Target, a bacterial precorrin methylase: MIVEFGMGTSLRRGDYTEAAARAVRAALWRNSINLAEYMGVEKGDMRIEVRIACAKPEAVDVAELAGIFPYGQITFAVEKGGLDVERPEGVGKPMVMAQAALIVSLEVLQ

Starting antibody Fv: VH: EVQLLESGGGLVQPGGSLRLSCAASGFTVSRYWMSWVRQAPGKGLEWVSSITAYFGDTYYADSVKGRFTISRDNSKNTLYLQMNSLRAEDTAVYYCARYVISVSSDKTYSDVWGQGTTVTVSS VL: QAVLTQPASLSASPGASASLTCTLRSGIRVGGYNIYWYQQKPGSPPQYLLRYYSDSDKQQGSGVPSRFSGSKDASANAGILLISGLQSEDEADYYCMIFFGTDAVFGGGTKLTVL

Co-folded model of the target and the binder:
């Protein structure tokens, strides 16, 4: 089991899915997660649990996030968190921050 | 509504090149896993190439590696397939597709396929 | 050594059920894969029907009637597409697909004839 963390933002667009995608990418690359090291198992065995925290969990489109991973069994859990910063004029979208945790493990086949 | 429209097919001699385009409307191409899938006359479906959501990692079938290049232009919301060193076995209808990848959502997603563009490689 | 094998053809009567199989090659196990199913009618692009991983992890395509369903037969190492209450409009080619590593791998297709 490997666990990695990342943070991502969407400062201009206020896009929660974009912030979450950036958080996932940071988690994949931050501590040199090498999915090729997991290529020693059959490609359908690998399980990836993606946990996202942001201010509006319901605004995250997990179907878009799934497209980041070309393989494996992927599950998502999106929960309340993040640290949004509102714009002072009341015009425009908040500056959005998301956090991600990637939990990579082997699934025991039946 | 979500639509994909392929273009750029045609007749080409072996060893030649073509660039296929896939114009998308109703969604942002860079947000989804996009693919090219081909179908030779009277044959089944064969995956050709994919590009991943957001970060644009690219993957190719062994039959086209080194000859084909998938890309996208986000300003035009368009997917491309550059085909070089074409062979007779590349003759097919080429479809552009957005796959349903979600494993955690019960929302009614559909993959999206274009109508296809025909490539004929013949002397 | 095709990754996915489908029978070339299958016939069934209107109102009956058809069970279309998608067998994975030796060395890979159906239990670890999402099995995707597509319908294709002559002159048209393929249309997504459904995905099946398990009874608790599956998805019906938009507008696809509930008489289309997926399952797995672990002893046969196969994904199954069941079409119940066959209608003449179900006459089509049916493809299974899995993501095998970074590849999207299709079966050879089954032509379903409704007589």
């Amino acid at each position: 089991m490997i666990v990695e963390f990342g943070m991502g933002t969407s400062l201009r667009r206020g896009d929660y899915t974009e912030a979450a995608a950036r958080a996932v990418r940071a988690a994949l690359w931050r501590n040199s997660i090498n999915l090729a090291e997991y290529m020693g198992v059959e490609k359908g065995d690998m399980r990836i649990e993606v946990r996202i925290a942001c201010a509006k969990p319901e605004a995250v489109d997990v179907a878009e996030l799934a497209g980041i991973f070309p393989y494996g069994q992927i599950t998502f859990a999106v929960e309340k968190g993040g640290l949004d910063v509102e714009r002072p004029e009341g015009v425009g979208k908040p500056m959005v921050m998301a956090q991600a945790a990637l939990i990579v493990s082997l699934e025991v086949l039946q | 509504e979500v639509q994909l429209l392929e273009s750029g097919g045609g007749l080409v001699q072996p060893g030649g090149s073509l660039r296929l385009s896939c114009a998308a409307s109703g969604f942002t191409v860079s947000r989804y896993w996009m693919s090219w899938v081909r179908q030779a006359p009277g044959k089944g479906l064969e995956w050709v190439s994919s590009i991943t959501a957001y970060f644009g990692d690219t993957y190719y079938a062994d039959s086209v590696k080194g000859r084909f290049t998938i890309s996208r232009d986000n300003s035009k919301n368009t997917l491309y397939l550059q085909m070089n060193s074409l062979r007779a076995e590349d003759t097919a209808v080429y479809y552009c597709a957005r796959y349903v990848i979600s494993v955690s959502s019960d929302k009614t997603y559909s993959d999206v396929w274009g109508q296809g563009t025909t490539v004929t490689v013949s002397s | 050594q095709a990754v996915l094998t489908q029978p070339a053809s299958l016939s069934a009567s209107p109102g009956a059920s058809a069970s279309l199989t998608c067998t994975l090659r030796s060395g890979i196990r159906v239990g670890g894969y999402n099995i995707y199913w597509y319908q294709q009618k002559p002159g048209s692009p393929p249309q997504y029907l459904l995905r099946y991983y398990s009874d608790s992890d599956k998805q019906q395509g938009s507008g696809v009637p509930s008489r289309f369903s997926g399952s797995k037969d672990a002893s046969a190492n196969a994904g199954i597409l069941l079409i119940s209450g066959l209608q003449s409009e179900d006459e089509a080619d049916y493809y299974c697909m899995i993501f095998f590593g970074t590849d999207a791998v299709f079966g050879g297709g089954t032509k379903l004839t409704v007589l």

The site spanned two helical stretches of the target, around A21 and E64, and continued through the P70 loop into the strand carrying Q73. The heavy chain (HC) covered the helices, while the light chain (LC) lay toward target G44, Q73 and L109. Numbering runs sequentially along each chain. All structures and outcomes here were predicted by computer, and none was checked by experiment.

The first variant combined HC R31T and LC G32H, and predicted binding was diminished. HC R31 in CDR-H1 had formed salt bridges with target D15 and E64, despite sitting near target R13. LC G32 in CDR-L1 had only grazed target G44 and L109. The variant could not be placed reliably. Losing the salt bridges seemed the likelier cause, though the two changes were not separated. Neither was kept.

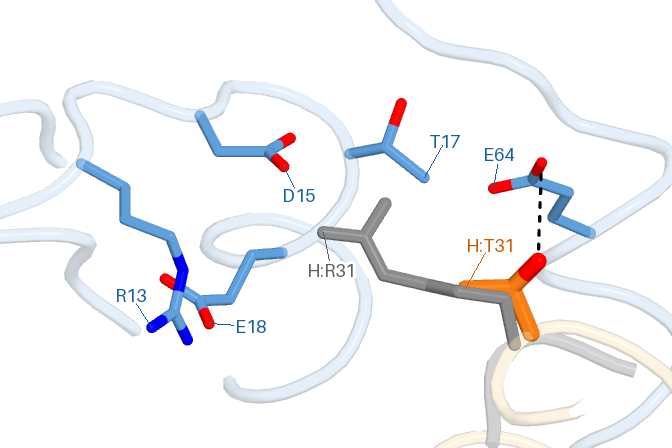
HC R31T beside target R13, D15, T17, E18 and E64, with the old side chain gray, the new one orange and target residues blue. Each close-up shows one of several predicted models, with close polar atoms joined by dashes; the text counts only contacts that most of the models share.

The LC F100H and LC T102P variant was a better predicted binder than the starting design. In CDR-L3, F100 had lacked a steady partner, whereas the polar histidine hydrogen-bonded to target E42. Proline rested against target P70 as threonine had, and LC I28 newly met target E42. Engaging that glutamate may have helped, but neither change could be credited alone. Both were carried forward.

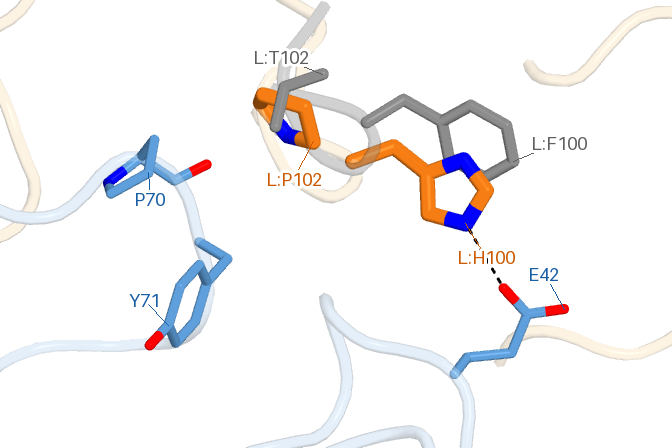
LC F100H and LC T102P with target E42, P70 and Y71.

When HC F55S and LC G101L were made, predicted binding went down sharply. HC F55 in CDR-H2 had lain across target A21, R25 and I68, a surface that serine is too small to cover. LC G101 in CDR-L3 had skimmed target K43, P70 and Y71, where leucine might have been crowded. No dependable pose emerged to distinguish these explanations, and both changes were dropped.

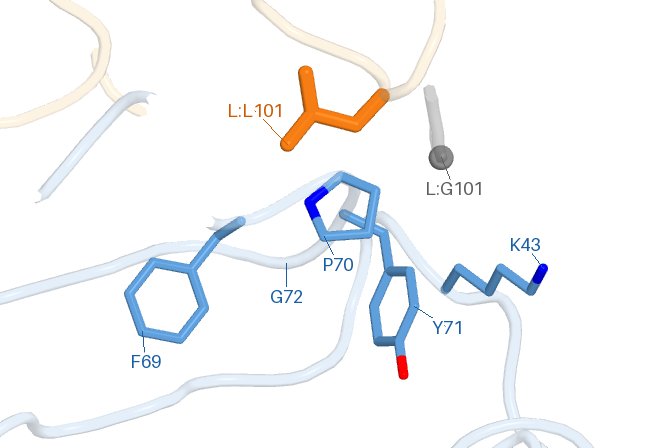
LC G101L with target K43, F69, P70, Y71 and G72.

Swapped into the best design so far, HC W33K boosted modelled binding. The CDR-H1 tryptophan had packed against target G67 and P70. Lysine kept the contact with G67 and hydrogen-bonded to the backbone of P70, suggesting that a flexible donor suited this exposed backbone better than a bulky ring. Elsewhere, HC A53 met target I68 and LC R25 formed a salt bridge with target E42. The change was kept.

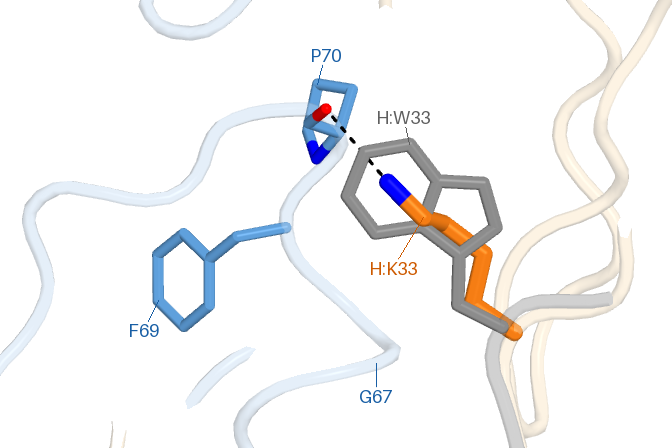
HC W33K with target G67, F69 and P70.

The LC G31W and LC F99S variant was computed to be a far weaker binder than the best design so far. LC F99 in CDR-L3 had leaned on target Y71, while LC G31 in CDR-L1 had hardly reached target L109. The variant's placement was too uncertain to interpret. A lost aromatic contact, added bulk at a glycine, or both could have been responsible. The pair was discarded.

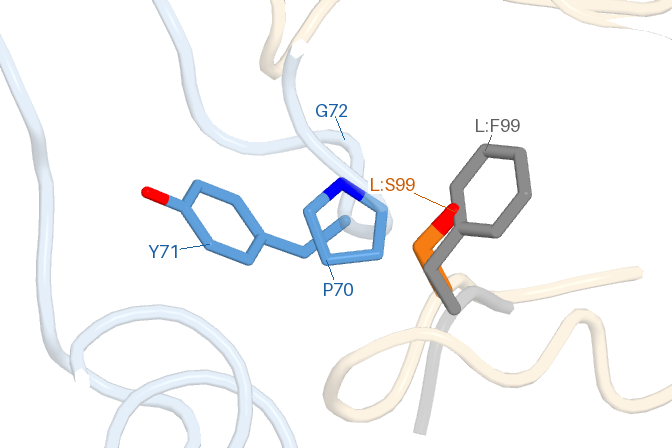
LC F99S, overlaid on the earlier design's pose, with target P70, Y71 and G72.

LC I28K was flagged as probably indistinguishable from the best design so far in predicted binding. In CDR-L1, isoleucine's packing against target E42 became a salt bridge, but LC R25 lost its own bridge to that residue. One charge pair apparently replaced another, and isoleucine stayed.

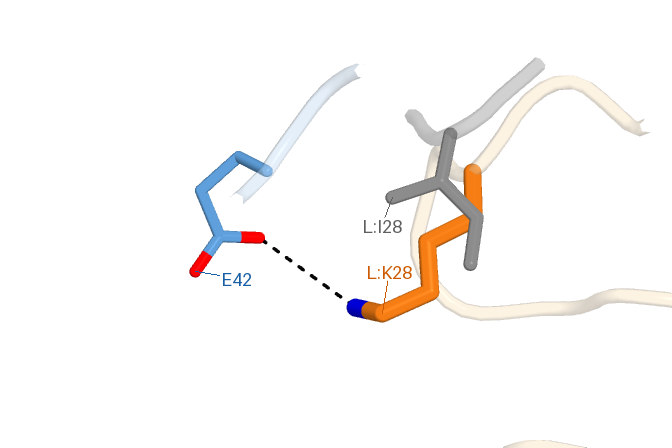
LC I28K with target E42.

HC F55P and HC Y109A were examined together, and predicted binding was greatly diminished. HC F55 had covered target A21, R22, R25 and I68, and HC Y109 in CDR-H3 had rested on target A63. With both rings gone, no trustworthy pose was found, and neither change was kept. Both replacements of HC F55 had now accompanied large losses, which suggested that its ring mattered, although neither was tested alone.

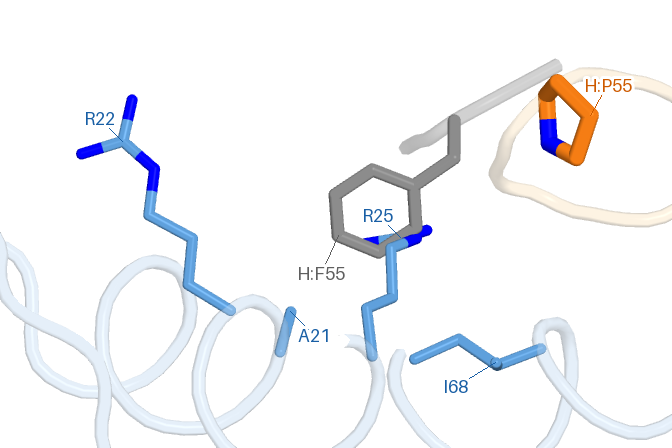
HC F55P with target A21, R22, R25 and I68.

The HC Y32R variant was a better modelled binder than the best design so far. This CDR-H1 tyrosine had packed against target E64, and arginine reached both A63 and E64. A long, positive side chain plausibly suited this acidic part of the helix, though no new salt bridge was seen. Arginine was carried forward.

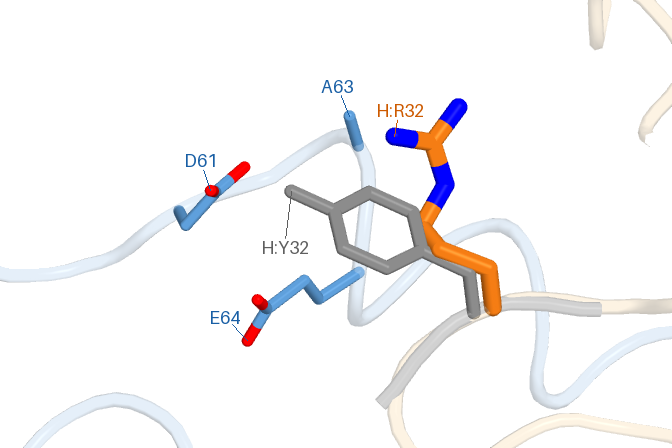
HC Y32R with target D61, A63 and E64.

With HC R32Y and LC P102G made together, predicted binding went down. The restored tyrosine kept target E64 but lost A63. In CDR-L3, proline had lightly touched target P70 and Y71, and glycine brushed only Y71. Undoing the previous gain could have explained the decline, leaving glycine's share unknown. Both changes were dropped.

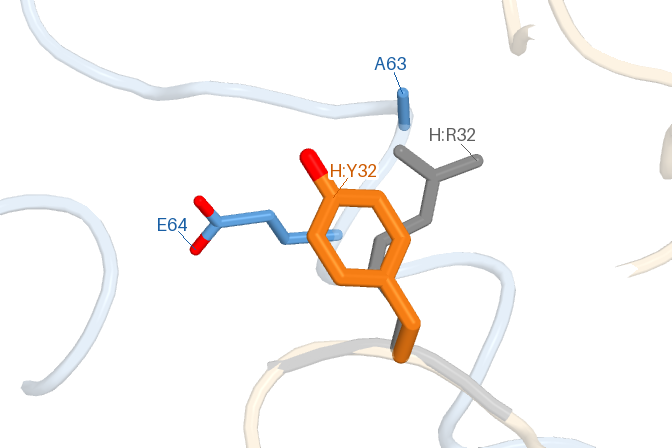
HC R32Y with target A63 and E64.

Introduced into the best design so far, LC G101T did not appreciably alter computed binding. Glycine's backbone hydrogen bond to target Y71 gave way to threonine packing against the same residue. The trade seemed even, so this position could accept a modest side chain. Glycine was retained.

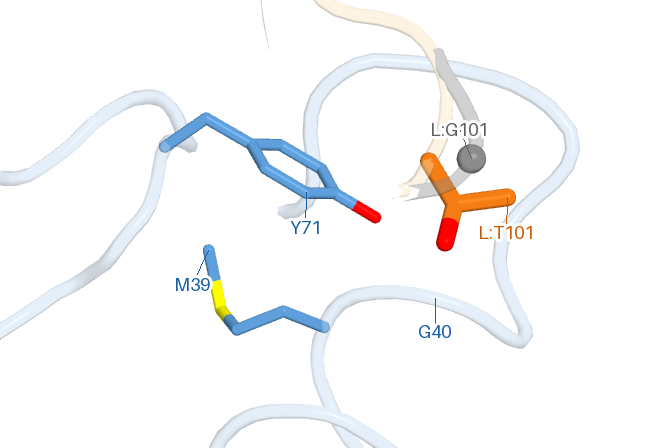
LC G101T with target M39, G40 and Y71.

The LC Y33K and LC Y53Q variant was little different from the best design so far in predicted binding. In CDR-L1, Y33 had packed against target G44, while lysine hydrogen-bonded to that residue's backbone and formed a salt bridge with target D45. In CDR-L2, glutamine lost tyrosine's hydrogen bond to target R47 and only grazed R47 and Q73. Gain and loss may have cancelled. Neither change was adopted.

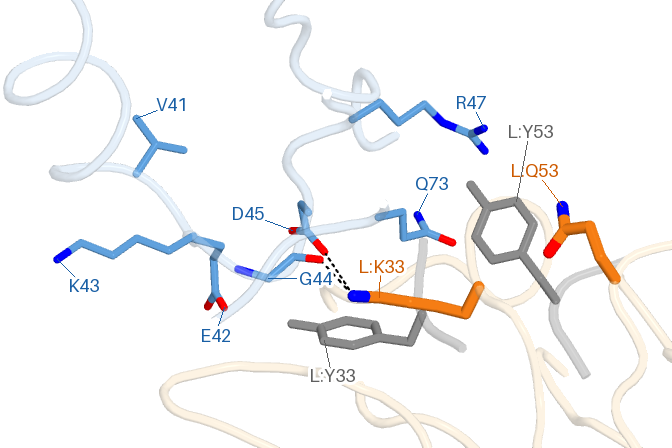
LC Y33K and LC Y53Q with target V41, E42, K43, G44, D45, R47 and Q73.

LC Y53F was flagged as probably level with the best design so far in modelled affinity. Removing the hydroxyl ended the hydrogen bond to target R47, and the ring packed against target Q73 instead. That bond therefore appeared dispensable, but tyrosine stayed.

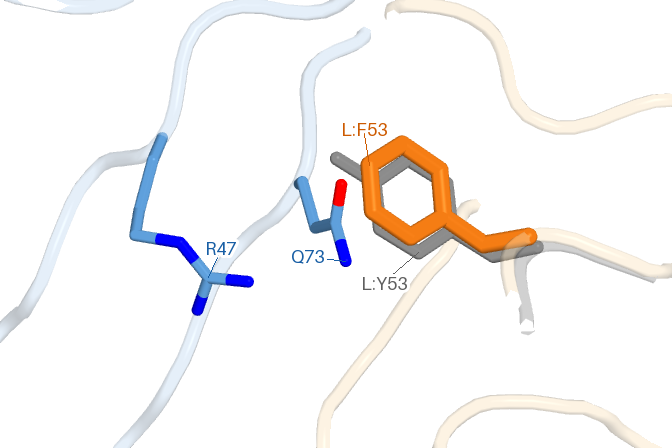
LC Y53F with target R47 and Q73.

LC G32H was examined alone, and predicted binding was essentially unaffected. Glycine and histidine made the same main-chain hydrogen bond with the backbone of target D45. This tolerance pointed to HC R31T as the cause of the first variant's loss, although the surrounding design had since changed. Histidine was not adopted.

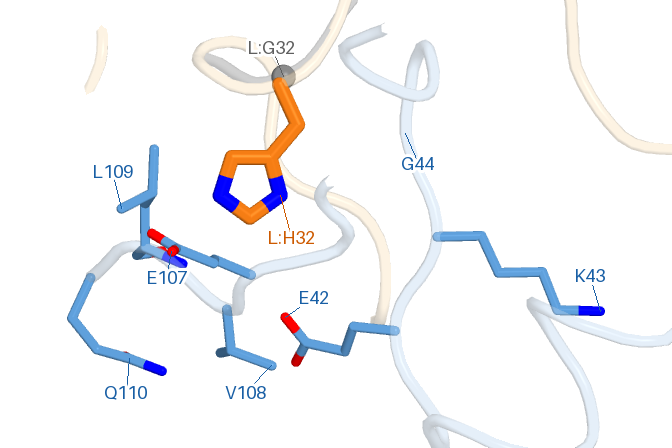
LC G32H with target E42, K43, G44, E107, V108, L109 and Q110.

The HC S102K variant was about as good a predicted binder as the best design so far. Serine in CDR-H3 had only skirted target G72, Q73 and I74, and lysine stayed similarly loose beside Q73 and I74. The added charge apparently found no partner, and serine remained.

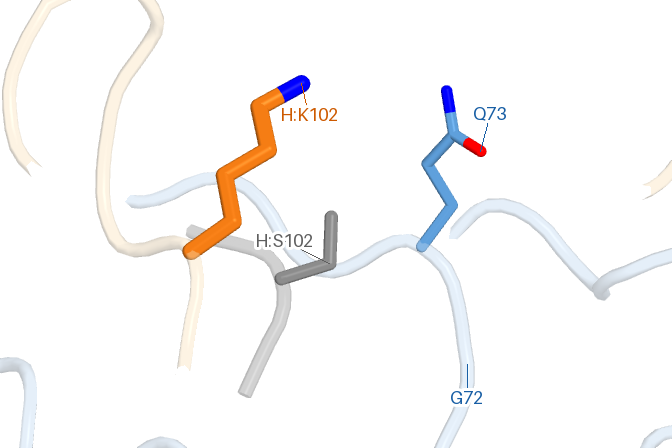
HC S102K with target G72 and Q73.

The best design overall carried HC Y32R, HC W33K, LC F100H and LC T102P. It was predicted to bind far better than the start, with moderate confidence in the modelled interface.

Final sequence: VH: EVQLLESGGGLVQPGGSLRLSCAASGFTVSRRKMSWVRQAPGKGLEWVSSITAYFGDTYYADSVKGRFTISRDNSKNTLYLQMNSLRAEDTAVYYCARYVISVSSDKTYSDVWGQGTTVTVSS VL: QAVLTQPASLSASPGASASLTCTLRSGIRVGGYNIYWYQQKPGSPPQYLLRYYSDSDKQQGSGVPSRFSGSKDASANAGILLISGLQSEDEADYYCMIFHGPDAVFGGGTKLTVL

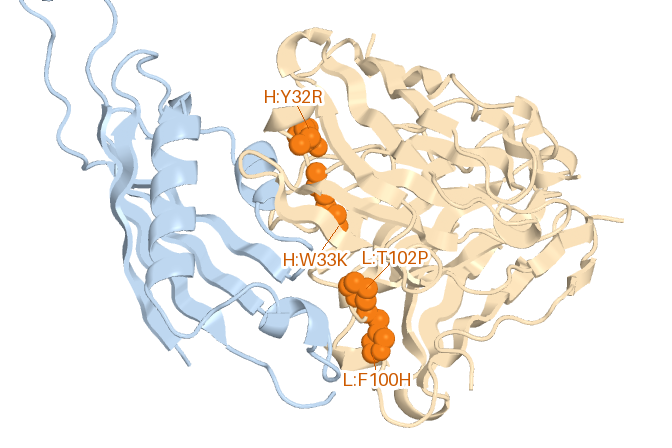
The final complex, with the target pale blue, the binder pale orange and side chains that differ from the start as orange spheres.

Overall, the predictions favored long, positive side chains in CDR-H1: HC R31 pairing with target D15 and E64, HC R32 lying along target A63 and E64, and HC K33 donating a hydrogen bond to the backbone of target P70. Aromatic rings supplied much of the packing, with HC Y54 and F55 across the two helices and LC F99 against target Y71, although none of these was tested alone. LC H100 and P102 were favored as a pair, but neither held a firm contact in the final model, so the contacts left their benefit partly unexplained.

LC positions 28, 32, 33 and 53 and HC position 102 appeared tolerant, and new salt bridges to target E42 or D45 brought no net predicted gain when another polar contact was lost. LC position 101 accepted glycine or threonine. On the evidence of paired changes, the predictions argued against shortening HC R31, removing the rings of HC F55, HC Y109 or LC F99, and placing bulky side chains at LC G31 or G101.